The target was phasin, from Alphaproteobacteria.

Target sequence: MSKQQQDYTKAFSDLMESFPTDFSALQDAFRNSAELGEKMTSVALAAAEQSAELSNKWTKETLSRVGEATTAKTDPADYTRAASDLASSSVESASENLAAFAEIAKRVQMETIELMLAAGRDAAQSATPGTKKAK

Starting binder sequence: SSEEIIEEIEEVIEALEFQKDFLKSENDAYALMKRALRQMRRSGMGSSEYVRRAEDLLDYQIDLNRKGSDELQDAIELLRGIIRALRRASS

Co-folded model of the target and the binder:
Amino acid sequence: MSKQQQDYTKAFSDLMESFPTDFSALQDAFRNSAELGEKMTSVALAAAEQSAELSNKWTKETLSRVGEATTAKTDPADYTRAASDLASSSVESASENLAAFAEIAKRVQMETIELMLAAGRDAAQSATPGTKKAK
Amino acid sequence: SSEEIIEEIEEVIEALEFQKDFLKSENDAYALMKRALRQMRRSGMGSSEYVRRAEDLLDYQIDLNRKGSDELQDAIELLRGIIRALRRASS
């Protein structure tokens, strides 16, 4: 396994852990505050839209490259060059796209943390001395 | 040599399988988000028009990812067929 394939596997795992964690936090946020849940939903939907655009573009470009590389060729050396070019461009494309997804995941993580910190400050202020015991 | 071509194509297949798995993982995340949106709507939280539009966009993207995954699988099968042909020619 090449070093770049190992890097992609790690980046993919890191990216997926960020997205699923954000969606679980969404359910918890709604249990605590409707306003927090709406704000976190907006962050998640914007990230989903950006991620969908990237994924759609990436898939179309991949299929185009495979289609061009697999056209019939008369010279055997052309197949060697096409296979090598396809392999290196596939690695480069995956690296570029995973970096773009990592940027989206990083922004979502930062915005989610800011929302959770703001909610924590509001909860701490609501718990000041003198609050009556709920019955 | 045909061995070098086969090795390069095998690397491409691995990259395509990774990309296909990424699309599946995206759809798993979208499905979880849809469940959260349905809970919002049942609870009366958020604008129902906004929540409905969000669910429709996720449904549309799930379908596109499934179609893209099928096309990536077809590309993988094409490349495997090329490897098989190269191995027969070199025997």

All structures and binding outcomes here came from prediction, not measurement.

The first variant changed binder residues E to D at position 8, E to V at 26, E to N at 71 and L to T at 72. On the target, E8 had touched A83, S84 and A87, E26 had hydrogen-bonded to S55, and E71 and L72 had met L63. With these substitutions, the binder was expected to bind far less tightly than the start. No reliable complex emerged, so the cause could not be traced.

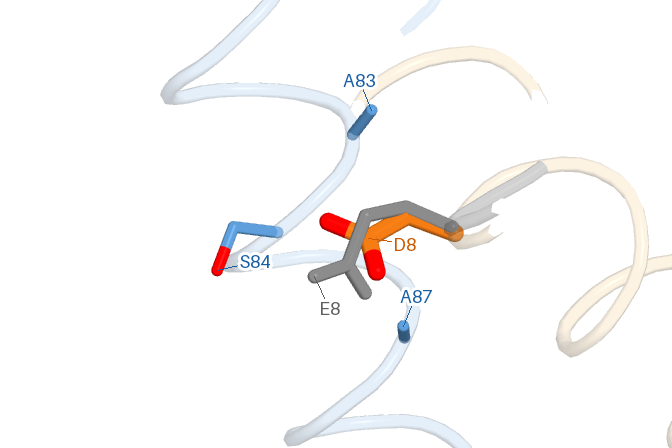
E to D at position 8, overlaid on the earlier pose near A83, S84 and A87, with the old side chain gray, the new one orange and target residues blue. These views use one predicted model apiece and draw its polar contacts as dashes; the text counts only contacts that most of the models share.

Next came E to Q at position 11, E to K at 14, M to L at 40 and E to F at 71. M40 had rested on target F30 and E71 on L63, while the other two grazed the target. The binding outlook was strongly negative. F71 still reached L63, but L40 left F30, suggesting that branched leucine lacked methionine's reach.

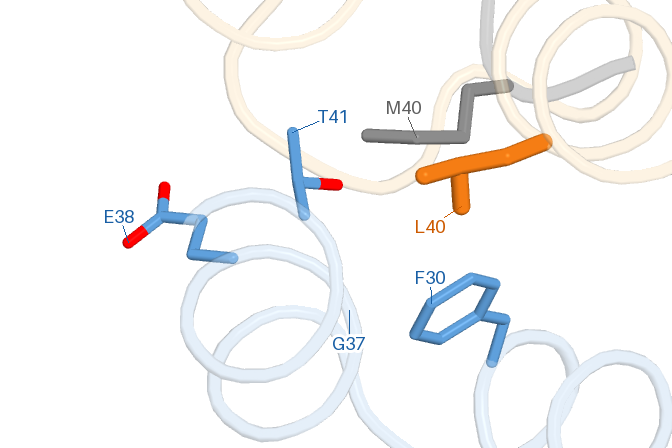
M to L at position 40, with target F30, E38 and T41.

Another variant combined I to V at position 5, F to V at 18, L to F at 23 and L to F at 72. I5 had met target T80, F18 had lain among Y8, F12, W58 and L98, and both leucines had bordered T59. These substitutions rendered the binder much less potent in the prediction. The pose was too uncertain to explain why.

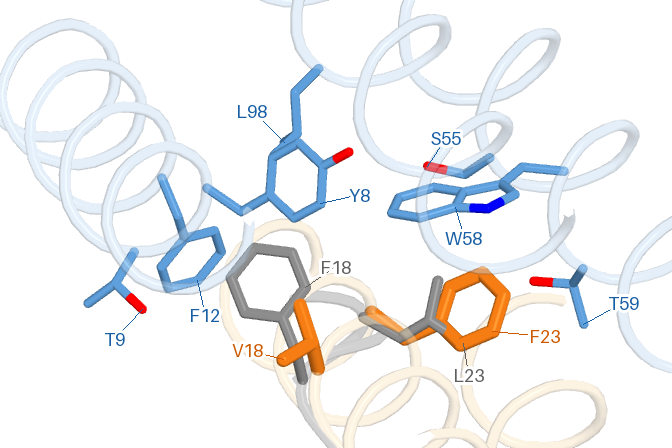
F to V at position 18 and L to F at 23, overlaid on the earlier pose near target Y8, F12, W58 and T59.

The start then received V to Y at position 12, E to H at 14 and M to F at 45. V12 had sat against target L86 and A87, E14 had brushed Q5, and M45 had touched F30. The predicted effect on binding was a large reduction. F45 kept F30, but Y12 traded A87 for V66 and S90, and two binder residues lost target F12. Tyrosine may have been too bulky here.

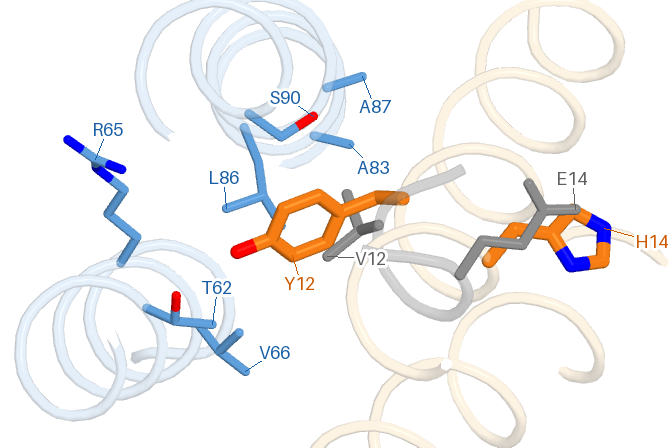
V to Y at position 12 and E to H at 14, with target V66, L86, A87 and S90.

Position 12 also went from V to E, alongside M to D at 33, G to K at 46 and L to I at 79. M33 had touched target F23, while G46 and L79 had skimmed E38 and T70. Engineered into the start, these substitutions loosened predicted binding. E12 hydrogen-bonded to S90 but lost A87, and D33 left F23 for L45. Placing charges against nonpolar surfaces was a plausible cost.

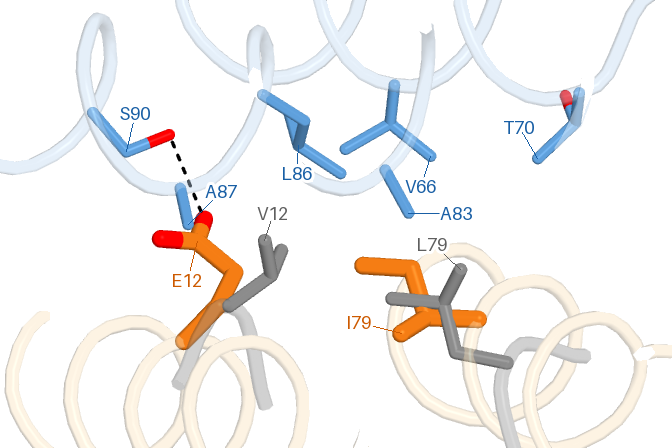
V to E at position 12 and L to I at 79, with target V66, L86, A87 and S90.

The following variant carried I to Q at position 5, E to S at 8, L to R at 57 and Q to L at 61. I5 and E8 had faced the target's T80 to A87 stretch, L57 had grazed E49, and Q61 had touched A52 and hydrogen-bonded to N56. The set produced a predicted gain in binding, and this design became the current lead. Q5 hydrogen-bonded to T80, R57 formed a salt bridge with E49, and L61 covered A48, E49 and A52. Pairing opposite charges and covering alanines with leucine both made chemical sense, though neither was tested alone.

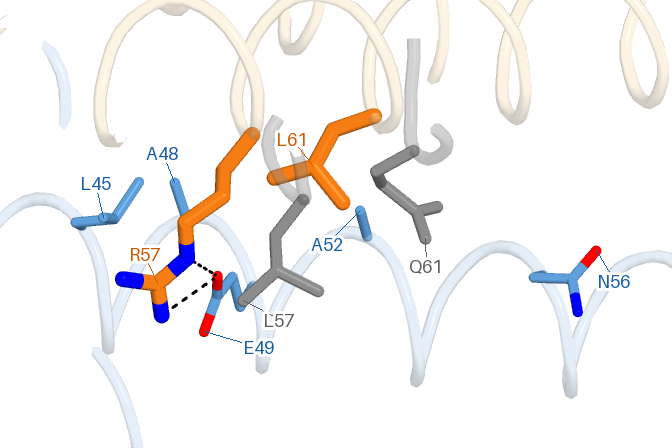
Q to L at position 61 and L to R at 57, with target L45, A48, E49 and A52.

Onto that lead went F to L at position 18, A to T at 36 and M to F at 45. F18 had contacted target M1, W58 and L98, A36 had brushed F23, and M45 had met Q27, F30 and R31. The binder was expected to bind more tightly, and all three substitutions were carried forward in the current lead. L18 settled on Y8, T36 reached F23 and Q27, and F45 lay against F30 and R31. Binder F22 and S25 also gained target F19, so the smaller L18 may have let the helix seat more closely.

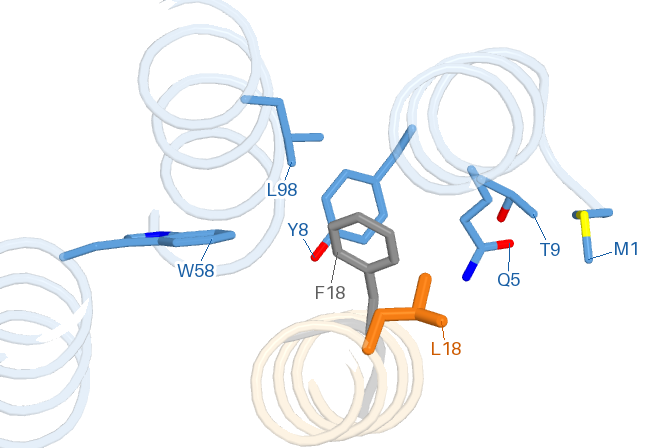
F to L at position 18, with target Y8, W58 and L98.

The next substitutions were E to D at position 11, D to Y at 21, L to H at 64 and E to V at 71. E11 and D21 had been marginal, while L64 had touched target N56 and E71 had touched L63. Against the current lead, the binding outlook was strongly negative. Y21 gained F12 and H64 hydrogen-bonded to N56, but binder E14, E26 and Y30 each lost a hydrogen bond, which perhaps outweighed those gains.

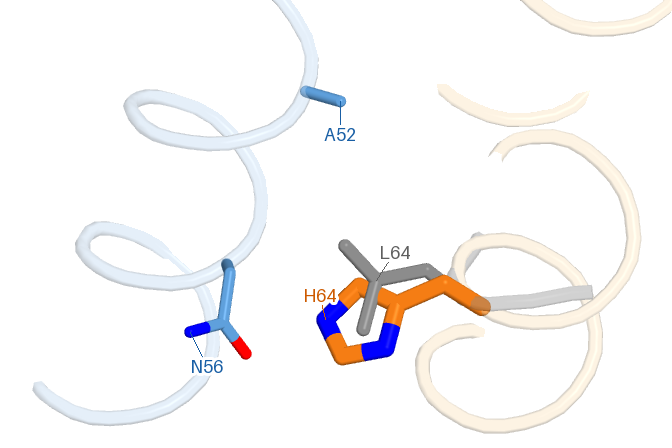
L to H at position 64, with target A52 and N56.

Another variant made V to L at position 12, L to N at 23, M to R at 33 and L to W at 37. V12 had met target L86 and A87, L23 had been peripheral, and M33 and L37 together had spanned F23, L26, F30, T41, A44 and L45. The changes rendered the binder far less potent in the model. L12 lost A87, R33 kept only A44, and W37 abandoned L26 and F30 while hydrogen-bonding to T41. Charge and bulk probably suited this largely nonpolar patch poorly.

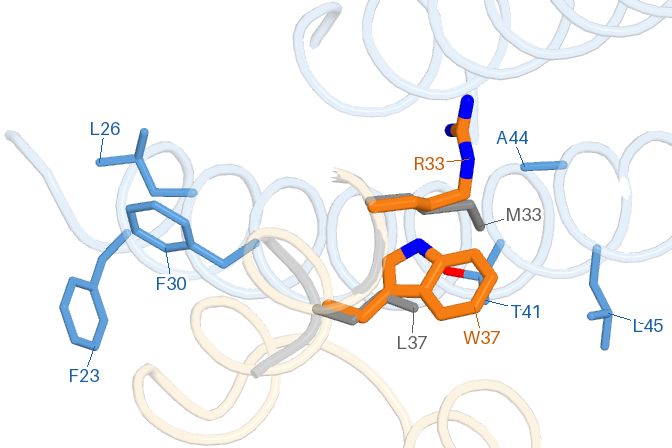
L to W at position 37 and M to R at 33, with target F23, L26, F30 and T41.

Then came Q to H at position 5, F to Y at 22, A to S at 29 and L to A at 64. F22 had nestled among target F12, L15, M16, F19, W58 and F101, and the others had touched T80, P20 and N56, respectively. The computed effect on binding was a large reduction. Y22 retained only F12 and F101, S29 left P20, and A64 lost contact. The tyrosine hydroxyl may have been unwelcome in so hydrophobic a pocket.

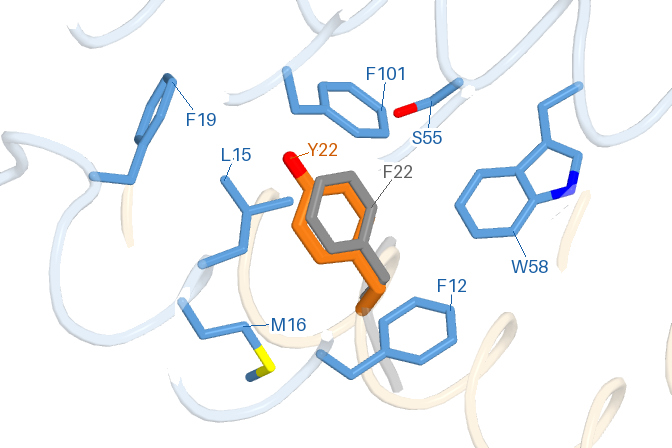
F to Y at position 22, with target F12, F19, W58 and F101.

A further variant changed E to L at position 11, L to I at 16, A to F at 54 and L to N at 78. Only L78 had made firm contact, with target T70. Engineered into the current lead, the set loosened predicted binding. L11, I16 and F54 all gained contacts, but N78 slipped from T70, and binder F22 and S25 lost target M16. Additions at the edges apparently did not repay those losses.

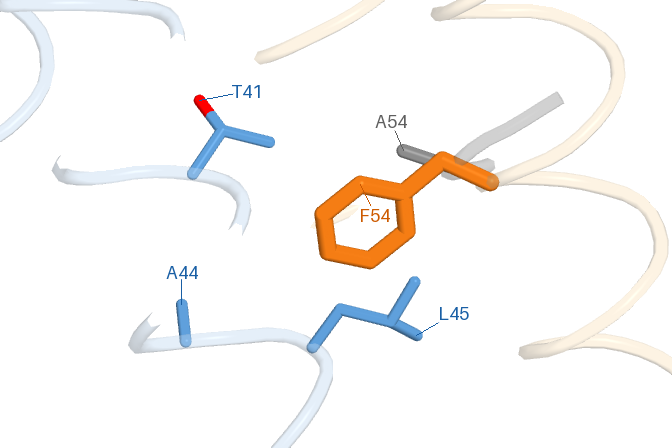
A to F at position 54, with target T41, A44 and L45.

Next were Q to L at position 19, S to G at 25 and L to M at 61. Q19 had touched target W58 and hydrogen-bonded to T62, S25 had met M16 and F19, and L61 had covered A48, E49 and A52. The substitutions produced a large predicted loss in binding. M61 kept its partners, but L19 could not form the hydrogen bond and G25 only grazed M16. Glycine may also have destabilized the helix.

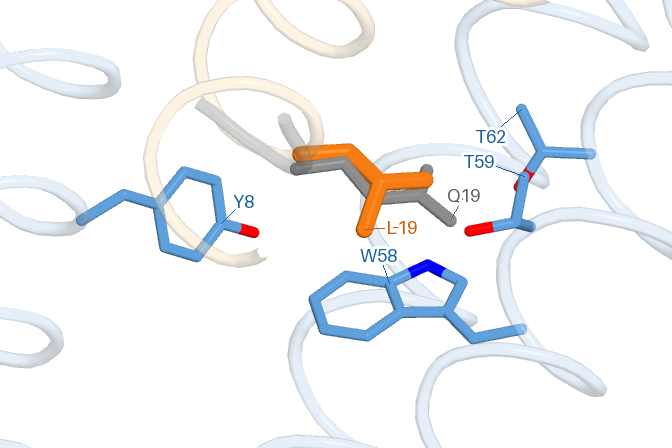
Q to L at position 19, with target W58, T59 and T62.

F to Y at position 22 returned with L to Y at 37, L to I at 58 and L to E at 64. F22 had filled its pocket, L37 had met target L26, F30 and T41, L58 had touched L45, and L64 had touched N56. The binder was expected to bind much less tightly than the current lead. Y22 held only W58, L98 and F101, Y37 only T41, and E64 nothing. Again, larger rings seemed to disturb the fit at 22 and 37.

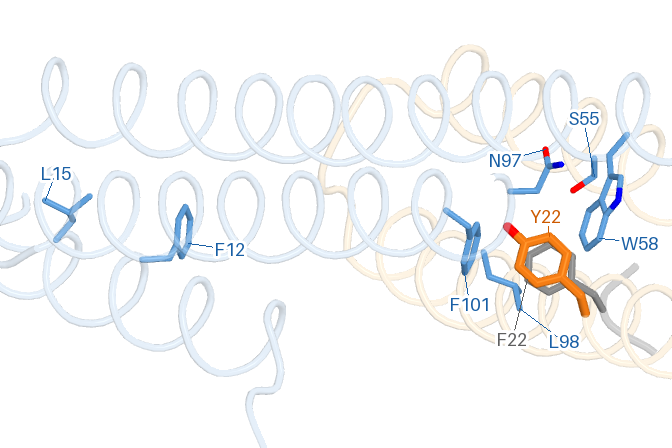
F to Y at position 22, with target F12, W58, L98 and F101.

Another variant combined A to L at position 15, L to F at 16, S to Y at 25 and G to V at 46. The backbone of A15 had hydrogen-bonded to target Y8, S25 had met M16 and F19, and the others had made glancing contacts. The binding outlook was likely neutral, and the current lead stayed. L15 reached Y8, S90, V91 and A94, and F16 met T62 and V66. Contacts lost by binder Q19, Y30 and M33 may have offset this.

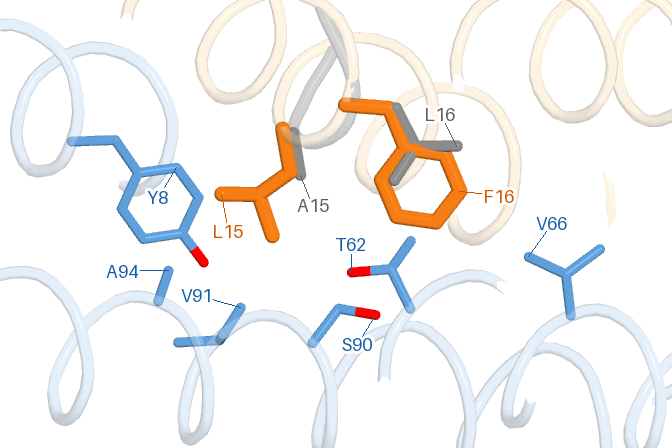
A to L at position 15 and L to F at 16, with target Y8, T62, V66 and V91.

The lead next received F to R at position 22, E to D at 26 and A to R at 29. Beside the F22 pocket, E26 had hydrogen-bonded to target S51 and S55, and A29 had touched P20. These substitutions rendered the binder far less potent in the prediction. The pose shifted, R22 kept only F101, and D26 lost both hydrogen bonds. Arginine was probably costly to bury, and aspartate too short.

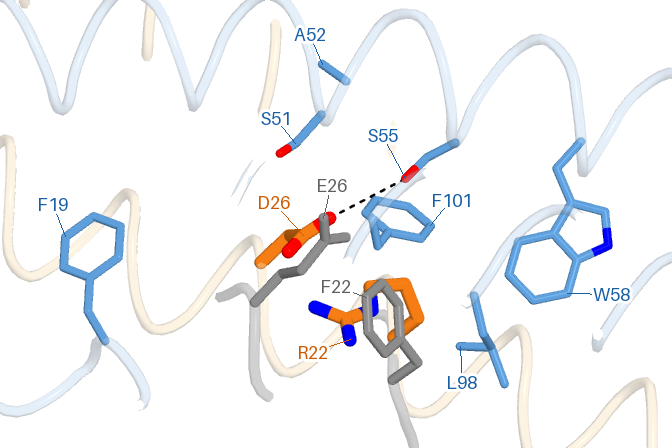
F to R at position 22 and E to D at 26, with target S51, S55, W58 and F101.

Then came E to Q at position 14, E to W at 26, Y to L at 30 and L to D at 79. E14 had hydrogen-bonded to target Q5, E26 to both serines, and Y30 to the backbone of A48 and A52, while L79 had touched V66. Judged against the current lead, the predicted effect was a reduction. The pose shifted as W26 reached F12, F101, I104 and A105. Only the bond to S51 survived, and the new packing apparently did not compensate.

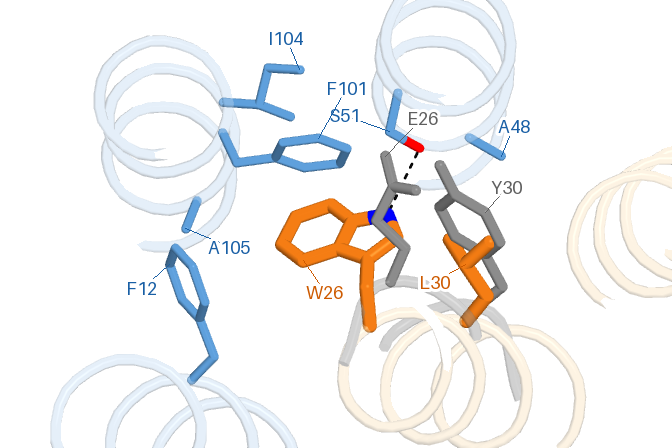
E to W at position 26 and Y to L at 30, with the old binder overlaid on the new pose near target F12, A48, S51 and F101.

A variant also made F to V at position 22, R to Q at 57 and L to M at 58. F22 had occupied its pocket, both others had touched target L45, and R57 had paired with E49. Engineered into the current lead, these substitutions loosened predicted binding. V22 reached only F12 and F101, probably underfilling the pocket, and Q57 replaced the salt bridge with a hydrogen bond.

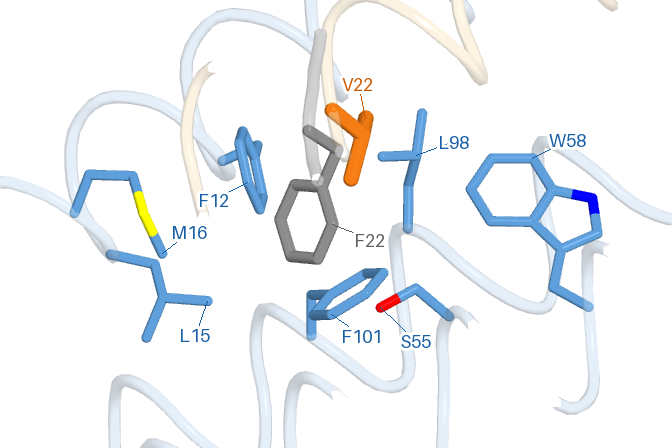
F to V at position 22, with target F12, L15, W58 and F101.

The best design overall was therefore the lead carrying Q5, S8, L18, T36, F45, R57 and L61, predicted to bind better than the start and with a confidently modelled interface.

Final binder sequence: SSEEQIESIEEVIEALELQKDFLKSENDAYALMKRTLRQMRRSGFGSSEYVRRAEDRLDYLIDLNRKGSDELQDAIELLRGIIRALRRASS

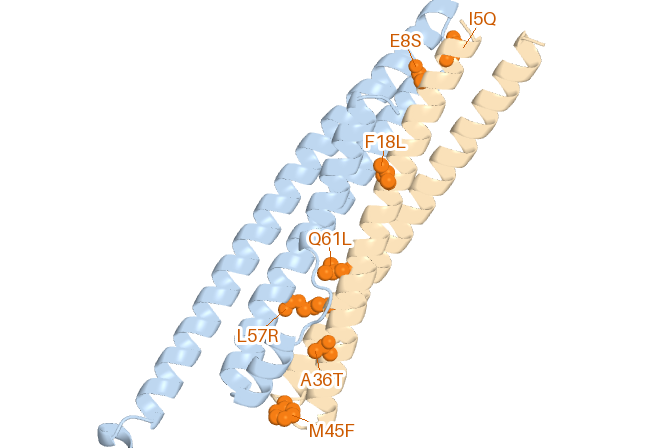
The final complex, with the target pale blue, the binder pale orange and side chains that differ from the start as orange spheres.

Because substitutions came in groups, the lessons for single positions remained inferences. The predictions favored phenylalanine at binder position 22, among the target's F12, F19, W58 and F101, and a compact valine at 12 against L86 and A87. They favored nonpolar M33, L37, M40 and F45 across the target patch around F23 and F30, and L61 over its alanines. Polar side chains were favored where they had partners: binder Q5 with target T80, Q19 with T62, E26 with S51 and S55, Y30 with the backbone of A48 and A52, and R57 with E49. The predictions argued against charges at 12, 22 or 33, larger rings at 12, 22 or 37, and adding peripheral contacts at the expense of the central pocket and its neighboring hydrogen bonds.